# Substitutions in a minibinder against an archaeal-type peptidyl-tRNA hydrolase

The target is an archaeal-type peptidyl-tRNA hydrolase from Polyangiales, possibly one domain of it.

Target sequence: MDASDGLDDAALWAAFTGKTLTHAQWTHRAHLRVAWLHLSRWSLDEAHLRMRAAIIRLNEVHGLEETPARGYFETLTRVWLVLVAAARRERACASSLAFLHAFPSLLDREAPLRFYTRERLMSAHARSVWVEPDRAPLPEP

Starting binder, 68 residues: MLTKVEKILLKKVEEILKEYGADSSEDVEILRPIPTPDGKLRYTILVWVNGKIVDKIVEIDKALEEEE

A model of the two together, with the target as the first chain:
Amino acid sequence: MDASDGLDDAALWAAFTGKTLTHAQWTHRAHLRVAWLHLSRWSLDEAHLRMRAAIIRLNEVHGLEETPARGYFETLTRVWLVLVAAARRERACASSLAFLHAFPSLLDREAPLRFYTRERLMSAHARSVWVEPDRAPLPEP
Amino acid sequence: MLTKVEKILLKKVEEILKEYGADSSEDVEILRPIPTPDGKLRYTILVWVNGKIVDKIVEIDKALEEEE
């Protein structure tokens, strides 16, 4: 069982926004669920800005250093939001856990490599700013 | 008391408050910076306007921060 699966949407939201979500709970599944929750409330652009702020603050609380190689990742954060937004358009779900069940392909942490070479995606440039995909266009959000 | 970087950021906050008609720095939040590959620190300044959020970006030479 994933460390975040025991939190329903209200509990996950409260823990994320209140910065009580532990580093162990801040899993890939939790990232996707939080992205889905933001997109249920805001446009893609506004969701991205709010997630940038929240992730940077959460990283600070967890004691993670922001370096060119680790911390908040601008391009990757946007890519996951686009993938979640596109999936949300295809099927309405009642909860973020139901959403993950409906779209198991999002659980593949390498899904962004369909659109980016690893070199571009993992570059220091892509970490600090948005860069366009170099393999295939992202889906419409 | 204020570093060179802090003075630059506060001046930018004052400009943003004037631009958006905001009365208080509580409408503006500065996130800790992200280092860039060209040797700068990229600050995101968040501005809260009528329940919405927008950003302003300030990039400051990392060497300037280290001098203080």

The structures and the binding effects described here were all computed; none was measured.

## Strands 1 to 3: P37, L31, I34, P35 and L46

The first design was P37L + V54A. P37, on the binder's strand 2, lay against A124 and H125 of the target, while V54 on strand 4 only grazed L49. In the P37L + V54A variant, the binder's predicted hold on the target was about unchanged, so the starting design stayed the baseline. L37 kept A124 and swapped H125 for P68, and A54 touched nothing steadily. One greasy side chain had replaced another at 37, which may be why so little changed.

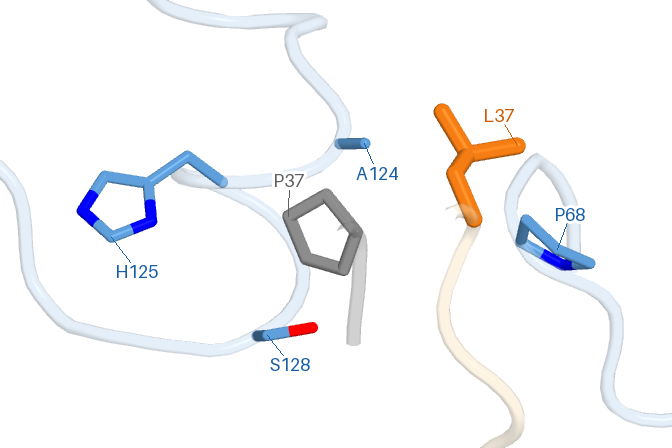
Close-up of P37L, with the old side chain in gray, the new one in orange and target residues P68, A124, H125 and S128 in blue. Here and below, any dashes link polar atoms that lie close in one sampled model; the text follows the consensus of the predictions, so the two can differ.

Next came L31V + I34Y + P35E. In the baseline, L31 on strand 1 packed against A53 and I56, I34 on strand 2 against I56, Y72 and S128, and P35 against E66, T67 and P68. The triple variant, modelled in complex with the target, was seemingly a weaker binder, and it was dropped. The model gave no trustworthy placement, so there are no new contacts to compare. P35E did put a negative charge where the proline had sat beside the target's own E66, a plausible problem, but the three substitutions can't be separated here.

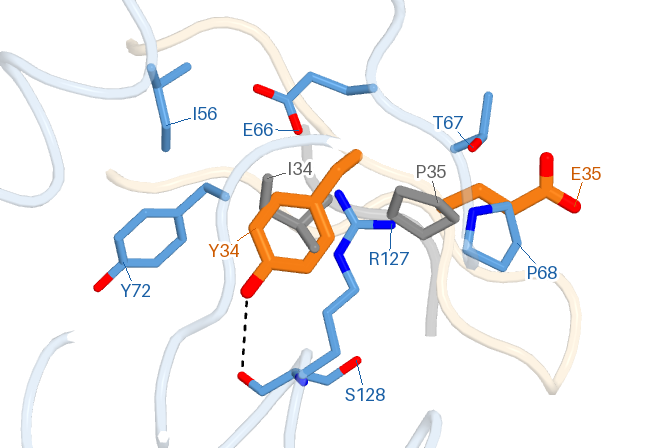
Close-up of I34Y and P35E, with target residues I56, E66, T67, P68, Y72, R127 and S128.

L46F was tried alone. L46 sits on strand 3 and made only slight contact with A53. For binding to the target, L46F was predicted to be detrimental, and the baseline stood. Again the model didn't settle on a reliable pose. Phenylalanine is bulkier than leucine, so crowding is a reasonable guess, though no contacts are available to confirm it.

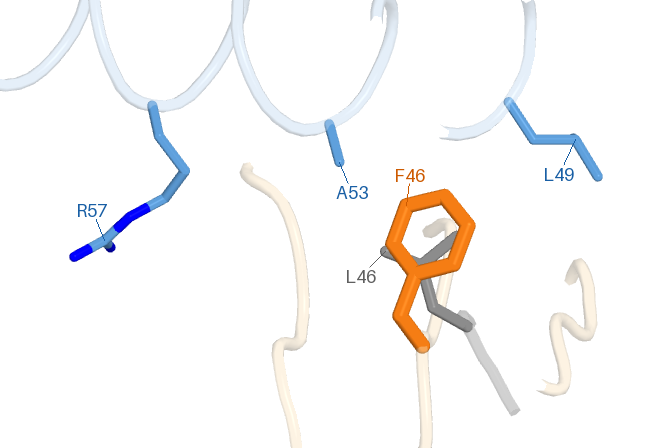
Close-up of L46F, with target residues L49, A53 and R57.

I34Y then got a test of its own, against the same I34 contacts with I56, Y72 and S128. Given I34Y, the binder would likely bind the target about as well as before, and I34 was kept. Y34 held all three contacts, added E66 and R127, and hydrogen-bonded to the backbone of S128. Elsewhere, R32 stopped packing on E66, which may have offset the gain. More contacts did not mean a better predicted binder.

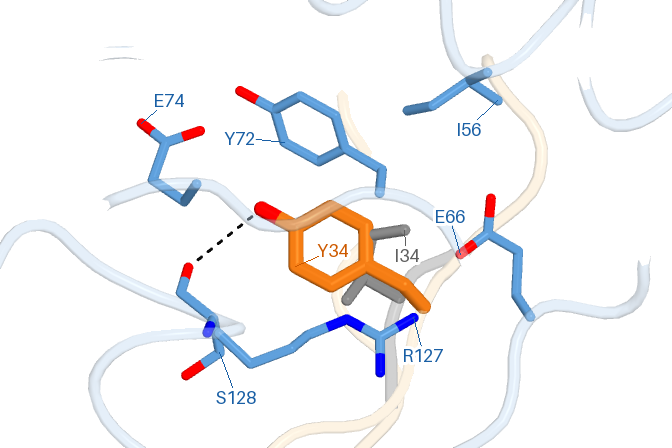
Close-up of I34Y, with target residues I56, E66, Y72, E74, R127 and S128.

L31E revisited strand 1, where L31 packed on A53 and I56. With L31E in place, the binder appeared to underperform the baseline by a wide margin in the predictions, so leucine stayed. No dependable pose came back. The likely reason is simple: a charged side chain is a poor match for a patch made of alanine and isoleucine.

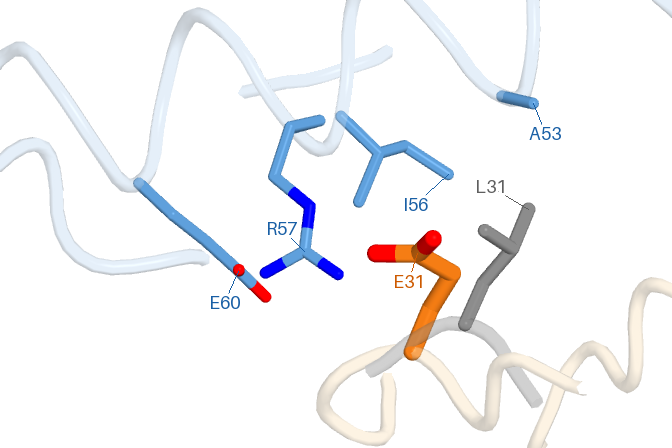
Close-up of L31E, with target residues A53, I56, R57 and E60.

L46A went the other way in size at strand 3, removing most of the side chain that had grazed A53. In the L46A variant, the binder's hold on the target was predicted to be weaker, and L46 remained. The pose was too uncertain to read contacts from. Since the larger phenylalanine had also done worse here, the position seems to suit something close to leucine in size.

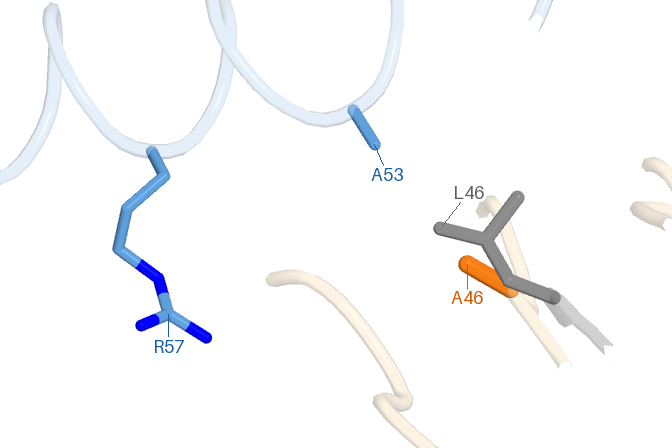
Close-up of L46A, with target residues A53 and R57.

## Position 44 and its surroundings

The next design was D38N + T44F. D38, in a loop, had no steady contact with the target; T44, on strand 3, packed only on R52. The D38N + T44F variant, modelled in complex with the target, was seemingly a stronger binder, and it became the new baseline, carrying both substitutions. F44 kept R52 and reached I56, Y72 and S128 as well. N38 still touched nothing. The larger aromatic surface at 44 probably accounts for much of the gain, but D38N was never tested separately.

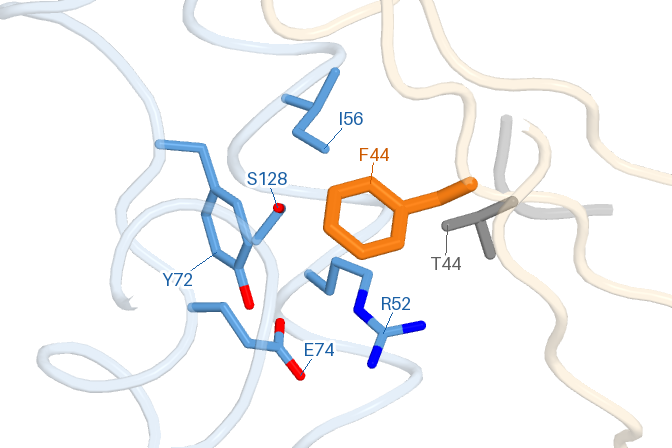
Close-up of T44F, with target residues R52, I56, Y72, E74 and S128.

P35N + I53L + D55E followed. P35 packed on E66, T67 and P68; I53, on strand 4, on E46 and L49; and D55, also on strand 4, packed on L49 and formed a salt bridge with R52. For binding to the target, the combination was predicted to be detrimental, and the baseline was kept. N35 held on to P68 alone, L53 packed on L49 and R50, and E55 kept the salt bridge but lost L49. Lost packing at 35 and 55 may have contributed, though the model can't say which substitution mattered most.

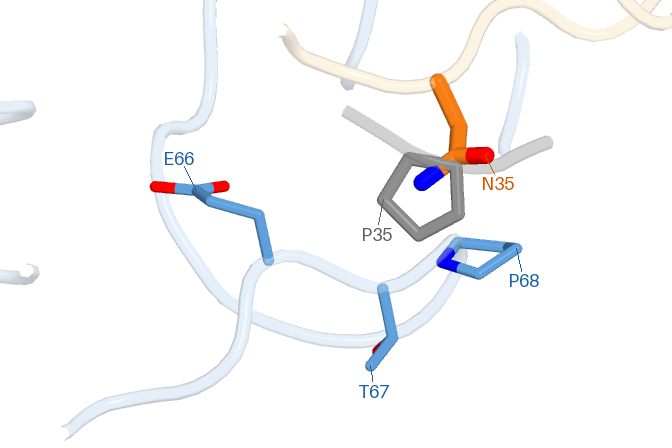
Close-up of P35N, with target residues E66, T67 and P68.

I57F was a single substitution on strand 4, where I57 just brushed S128 and V129. Given I57F, the binder would likely bind the target better, and F57 was carried forward. Yet F57 itself had no steady contact with the target. I34 gained I56 and E66, and P35 gained R127, while F44 lost S128 and R42 lost its hydrogen bond there. These mixed shifts don't clearly explain the improvement.

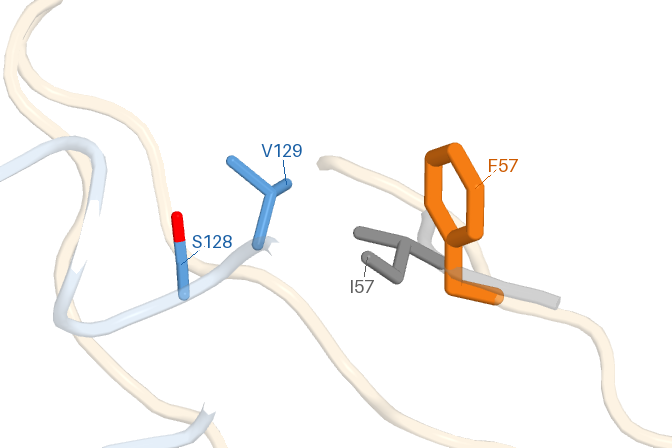
Close-up of I57F, with target residues S128 and V129.

## The R52 contact and the R32 loop

F44H + D55E came next. F44 was packing on R52, I56 and Y72, and D55 was packing on L49 while pairing with R52. With F44H + D55E in place, the binder appeared to underperform the baseline by a wide margin in the predictions, and neither was kept. H44 retained only R52, whereas E55 kept both the L49 packing and the salt bridge. The lost contacts at 44 make the smaller, more polar histidine the likelier culprit, but the pair was tested only together.

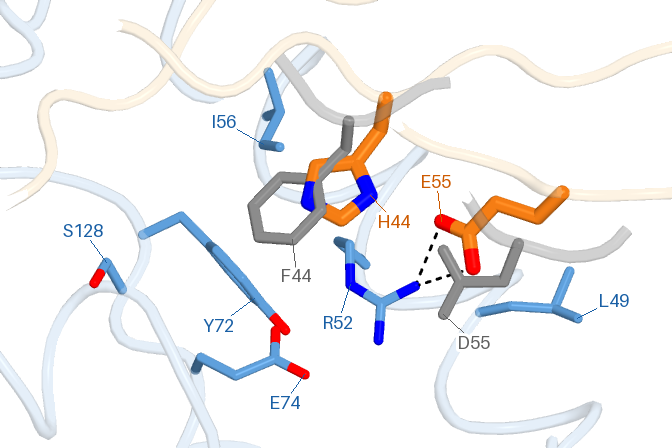
Close-up of F44H and D55E, with target residues L49, R52, I56, Y72, E74 and S128.

I30Y + D55I replaced a strand 1 residue with no steady target contact and, again, the aspartate that paired with R52. In this variant, the binder's hold on the target was predicted to be far weaker, and the baseline stood. No reliable pose was available. Isoleucine can't form a salt bridge with R52, which probably hurt, although I30Y may have played a part.

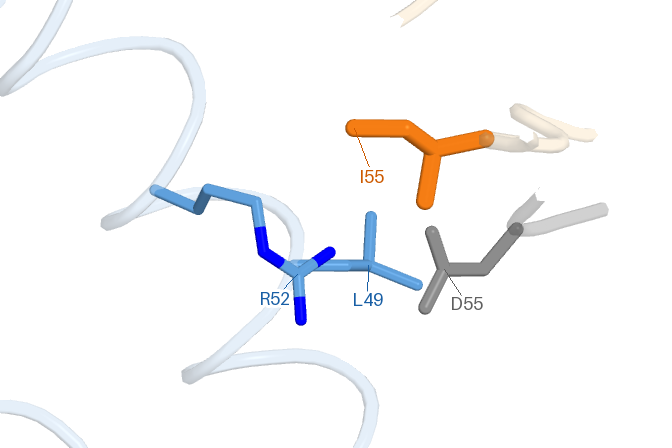
Close-up of D55I, with target residues L49 and R52.

R32E + P35M + D55L changed three contact residues. R32, in a loop, packed on E60 and E66, formed a salt bridge with E66 and hydrogen-bonded to the backbone of L64. P35 packed on E66, T67, P68 and R127, and D55 had its usual L49 and R52 contacts. The variant, modelled in complex with the target, was seemingly a much weaker binder, and was set aside. The binder sat differently on the target: E32 made a hydrogen bond to R57 through its own backbone, M35 scarcely met E60, and L55 packed on L49, R52 and A53. Putting a negative charge near E60 and E66 would be expected to repel, but the blame can't be divided among the three.

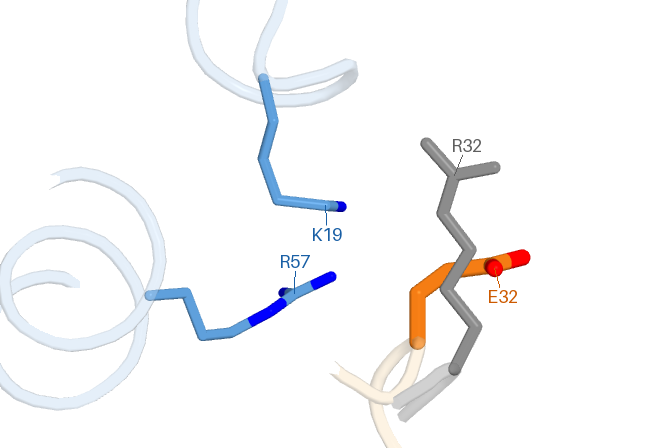
Close-up of R32E, with the old binder laid onto the new pose, and target residues K19 and R57.

## Strand 4: I53 and D55

I53L was now tried alone, where I53 packed on E46, L49 and R50. For binding to the target, I53L was predicted to be roughly neutral, so isoleucine stayed. L53 kept E46 and L49 but lost R50, and F44 lost I56. The two side chains are alike in size and greasiness, which fits the small effect.

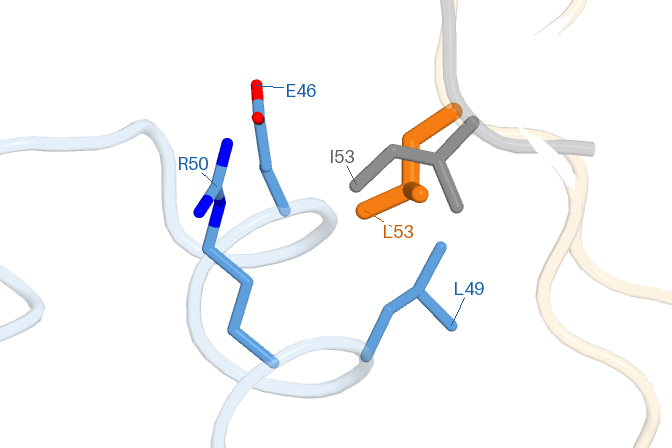
Close-up of I53L, with target residues E46, L49 and R50.

D55Y isolated the aspartate that packed on L49 and paired with R52. Given D55Y, the binder would likely bind the target far worse, and D55 was retained. The pose was not reliable enough to list contacts. Tyrosine is bulky and lacks the negative charge that matched R52, so loss of that pairing is the probable reason.

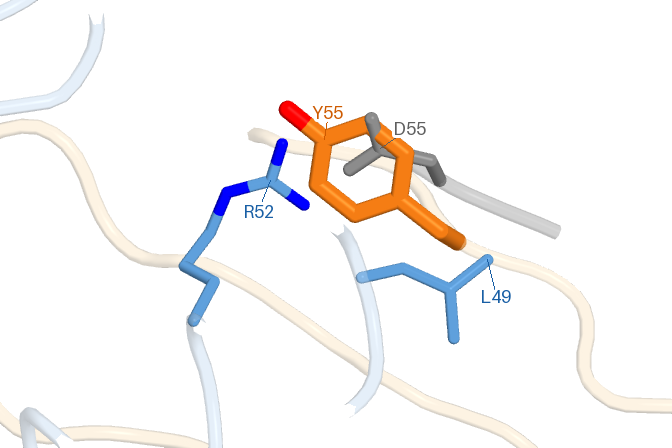
Close-up of D55Y, with target residues L49 and R52.

## Helix 1 and the S128 edge

I16V sits on helix 1, away from the target, and I16 made no steady contact with it. With I16V in place, the binder appeared to outbind the baseline in the predictions, and V16 was carried forward. V16 made no contact either, so the interface offers no explanation.

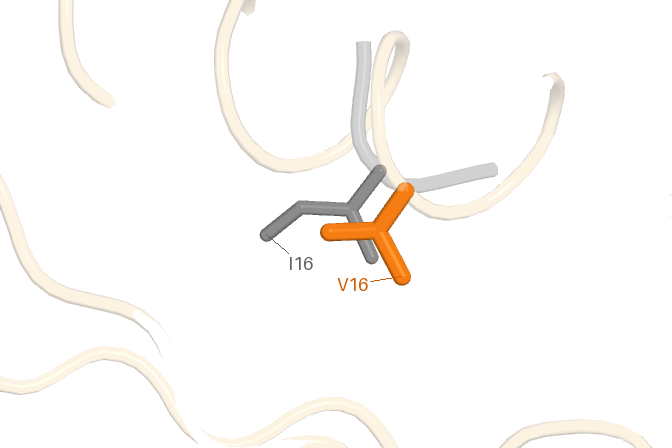
Close-up of I16V, which has no target residue near enough to be drawn.

R32I isolated the loop arginine, with its E60 and E66 packing, its E66 salt bridge and its hydrogen bond to the L64 backbone. In the R32I variant, the binder's hold on the target was predicted to be far weaker, and R32 stayed. I32 packed on I56 and E60 but had neither polar interaction, and I34 and F44 both lost Y72. An uncharged side chain can't answer the negative charge of E66, the most likely reason.

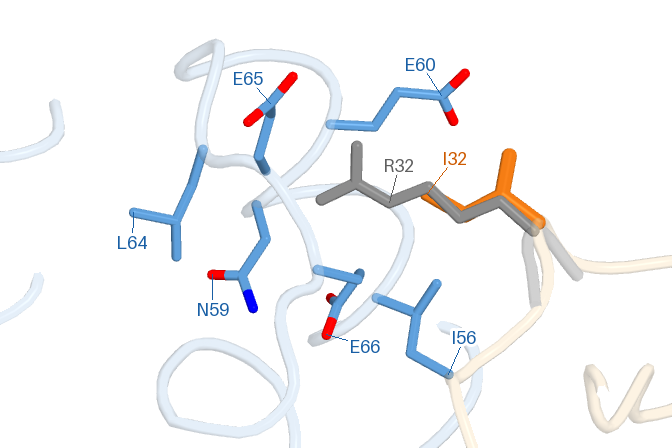
Close-up of R32I, with target residues I56, N59, E60, L64, E65 and E66.

R42D reversed the charge on strand 3, where R42 hydrogen-bonded to the backbone of S128. The R42D variant, modelled in complex with the target, was seemingly a much weaker binder, so R42 was kept. D42 scarcely reached S128, and R32 lost its packing and salt bridge with E66. The shorter, oppositely charged side chain evidently didn't replace the S128 bond in the model, and the loss at E66 probably added to the damage.

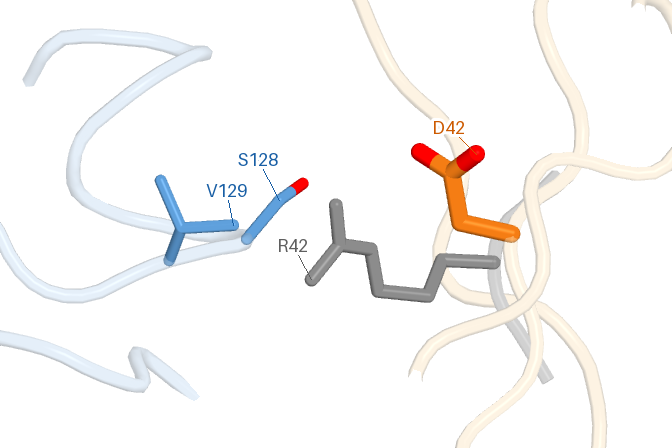
Close-up of R42D, with target residues S128 and V129.

K7R + T36A + R42K combined a helix 1 residue with no steady target contact, a strand 2 residue grazing S128, and the same R42. For binding to the target, the combination was predicted to be beneficial, and all three became part of the baseline. K42 kept the hydrogen bond to the S128 backbone and also packed on S128. A36 still only grazed S128, and R7 touched nothing. Lysine preserves the positive charge, which fits the result, but none of the three can be given sole credit.

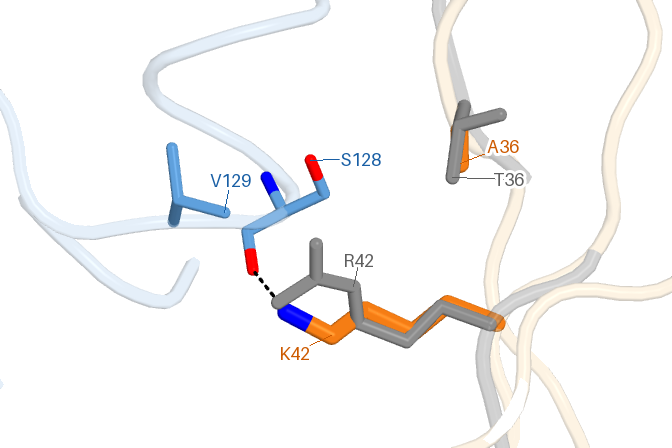
Close-up of R42K and T36A, with target residues S128 and V129.

The last design was L17Q + V47A + D55T. L17 on helix 1 and V47 on strand 3 had no steady target contact; D55 still packed on L49 and paired with R52. Given these substitutions, the binder would likely bind the target worse, and the baseline was left alone. T55 kept L49 and made a hydrogen bond to R52, but an uncharged threonine can't form the salt bridge. That may be part of it, with the other two substitutions unresolved.

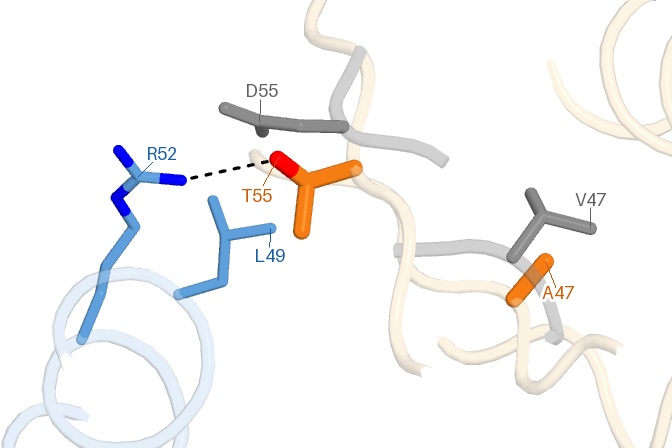
Close-up of D55T and V47A, with target residues L49 and R52.

The overall best was therefore the K7R + T36A + R42K design, which also carried D38N, T44F, I57F and I16V. It was predicted to bind far better than the starting design.

Final binder sequence: MLTKVERILLKKVEEVLKEYGADSSEDVEILRPIPAPNGKLKYFILVWVNGKIVDKFVEIDKALEEEE

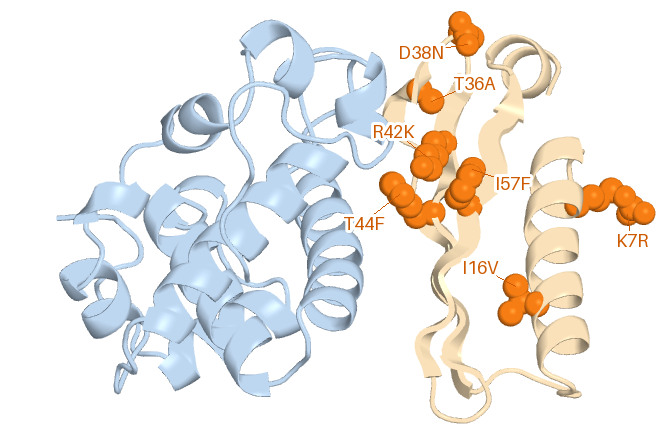
The whole final complex, with the target in pale blue, the binder in pale orange and the side chains that differ from the start as orange spheres.

## What this target wants from a binder

The predictions favor charge matching at two places. Position 32 wants arginine facing E60 and E66: isoleucine alone was far worse, and glutamate failed in a combination. Position 55 wants aspartate facing R52. Tyrosine alone was far worse, and isoleucine, leucine and threonine all lost in combinations. Glutamate kept the salt bridge but was only tried in losing combinations, so its own effect is open.

Between them, the predictions favor greasy side chains. Position 31 wants leucine against A53 and I56, and a charge there should be avoided. Position 44 seems to want a large aromatic reaching R52, I56 and Y72, though phenylalanine arrived with D38N and histidine failed alongside D55E. Position 46 suits leucine better than phenylalanine or alanine. Positions 34 and 53 are more forgiving: tyrosine and leucine, respectively, were about neutral there.

At S128, position 42 wants a positive side chain that can reach the backbone; aspartate was far worse. Proline at 35 is the safer choice, since its replacements appeared only in losing combinations. Finally, I57F and I16V were predicted to help without steady contacts of their own, so positions outside the interface deserve testing too, even when the model can't say why they matter.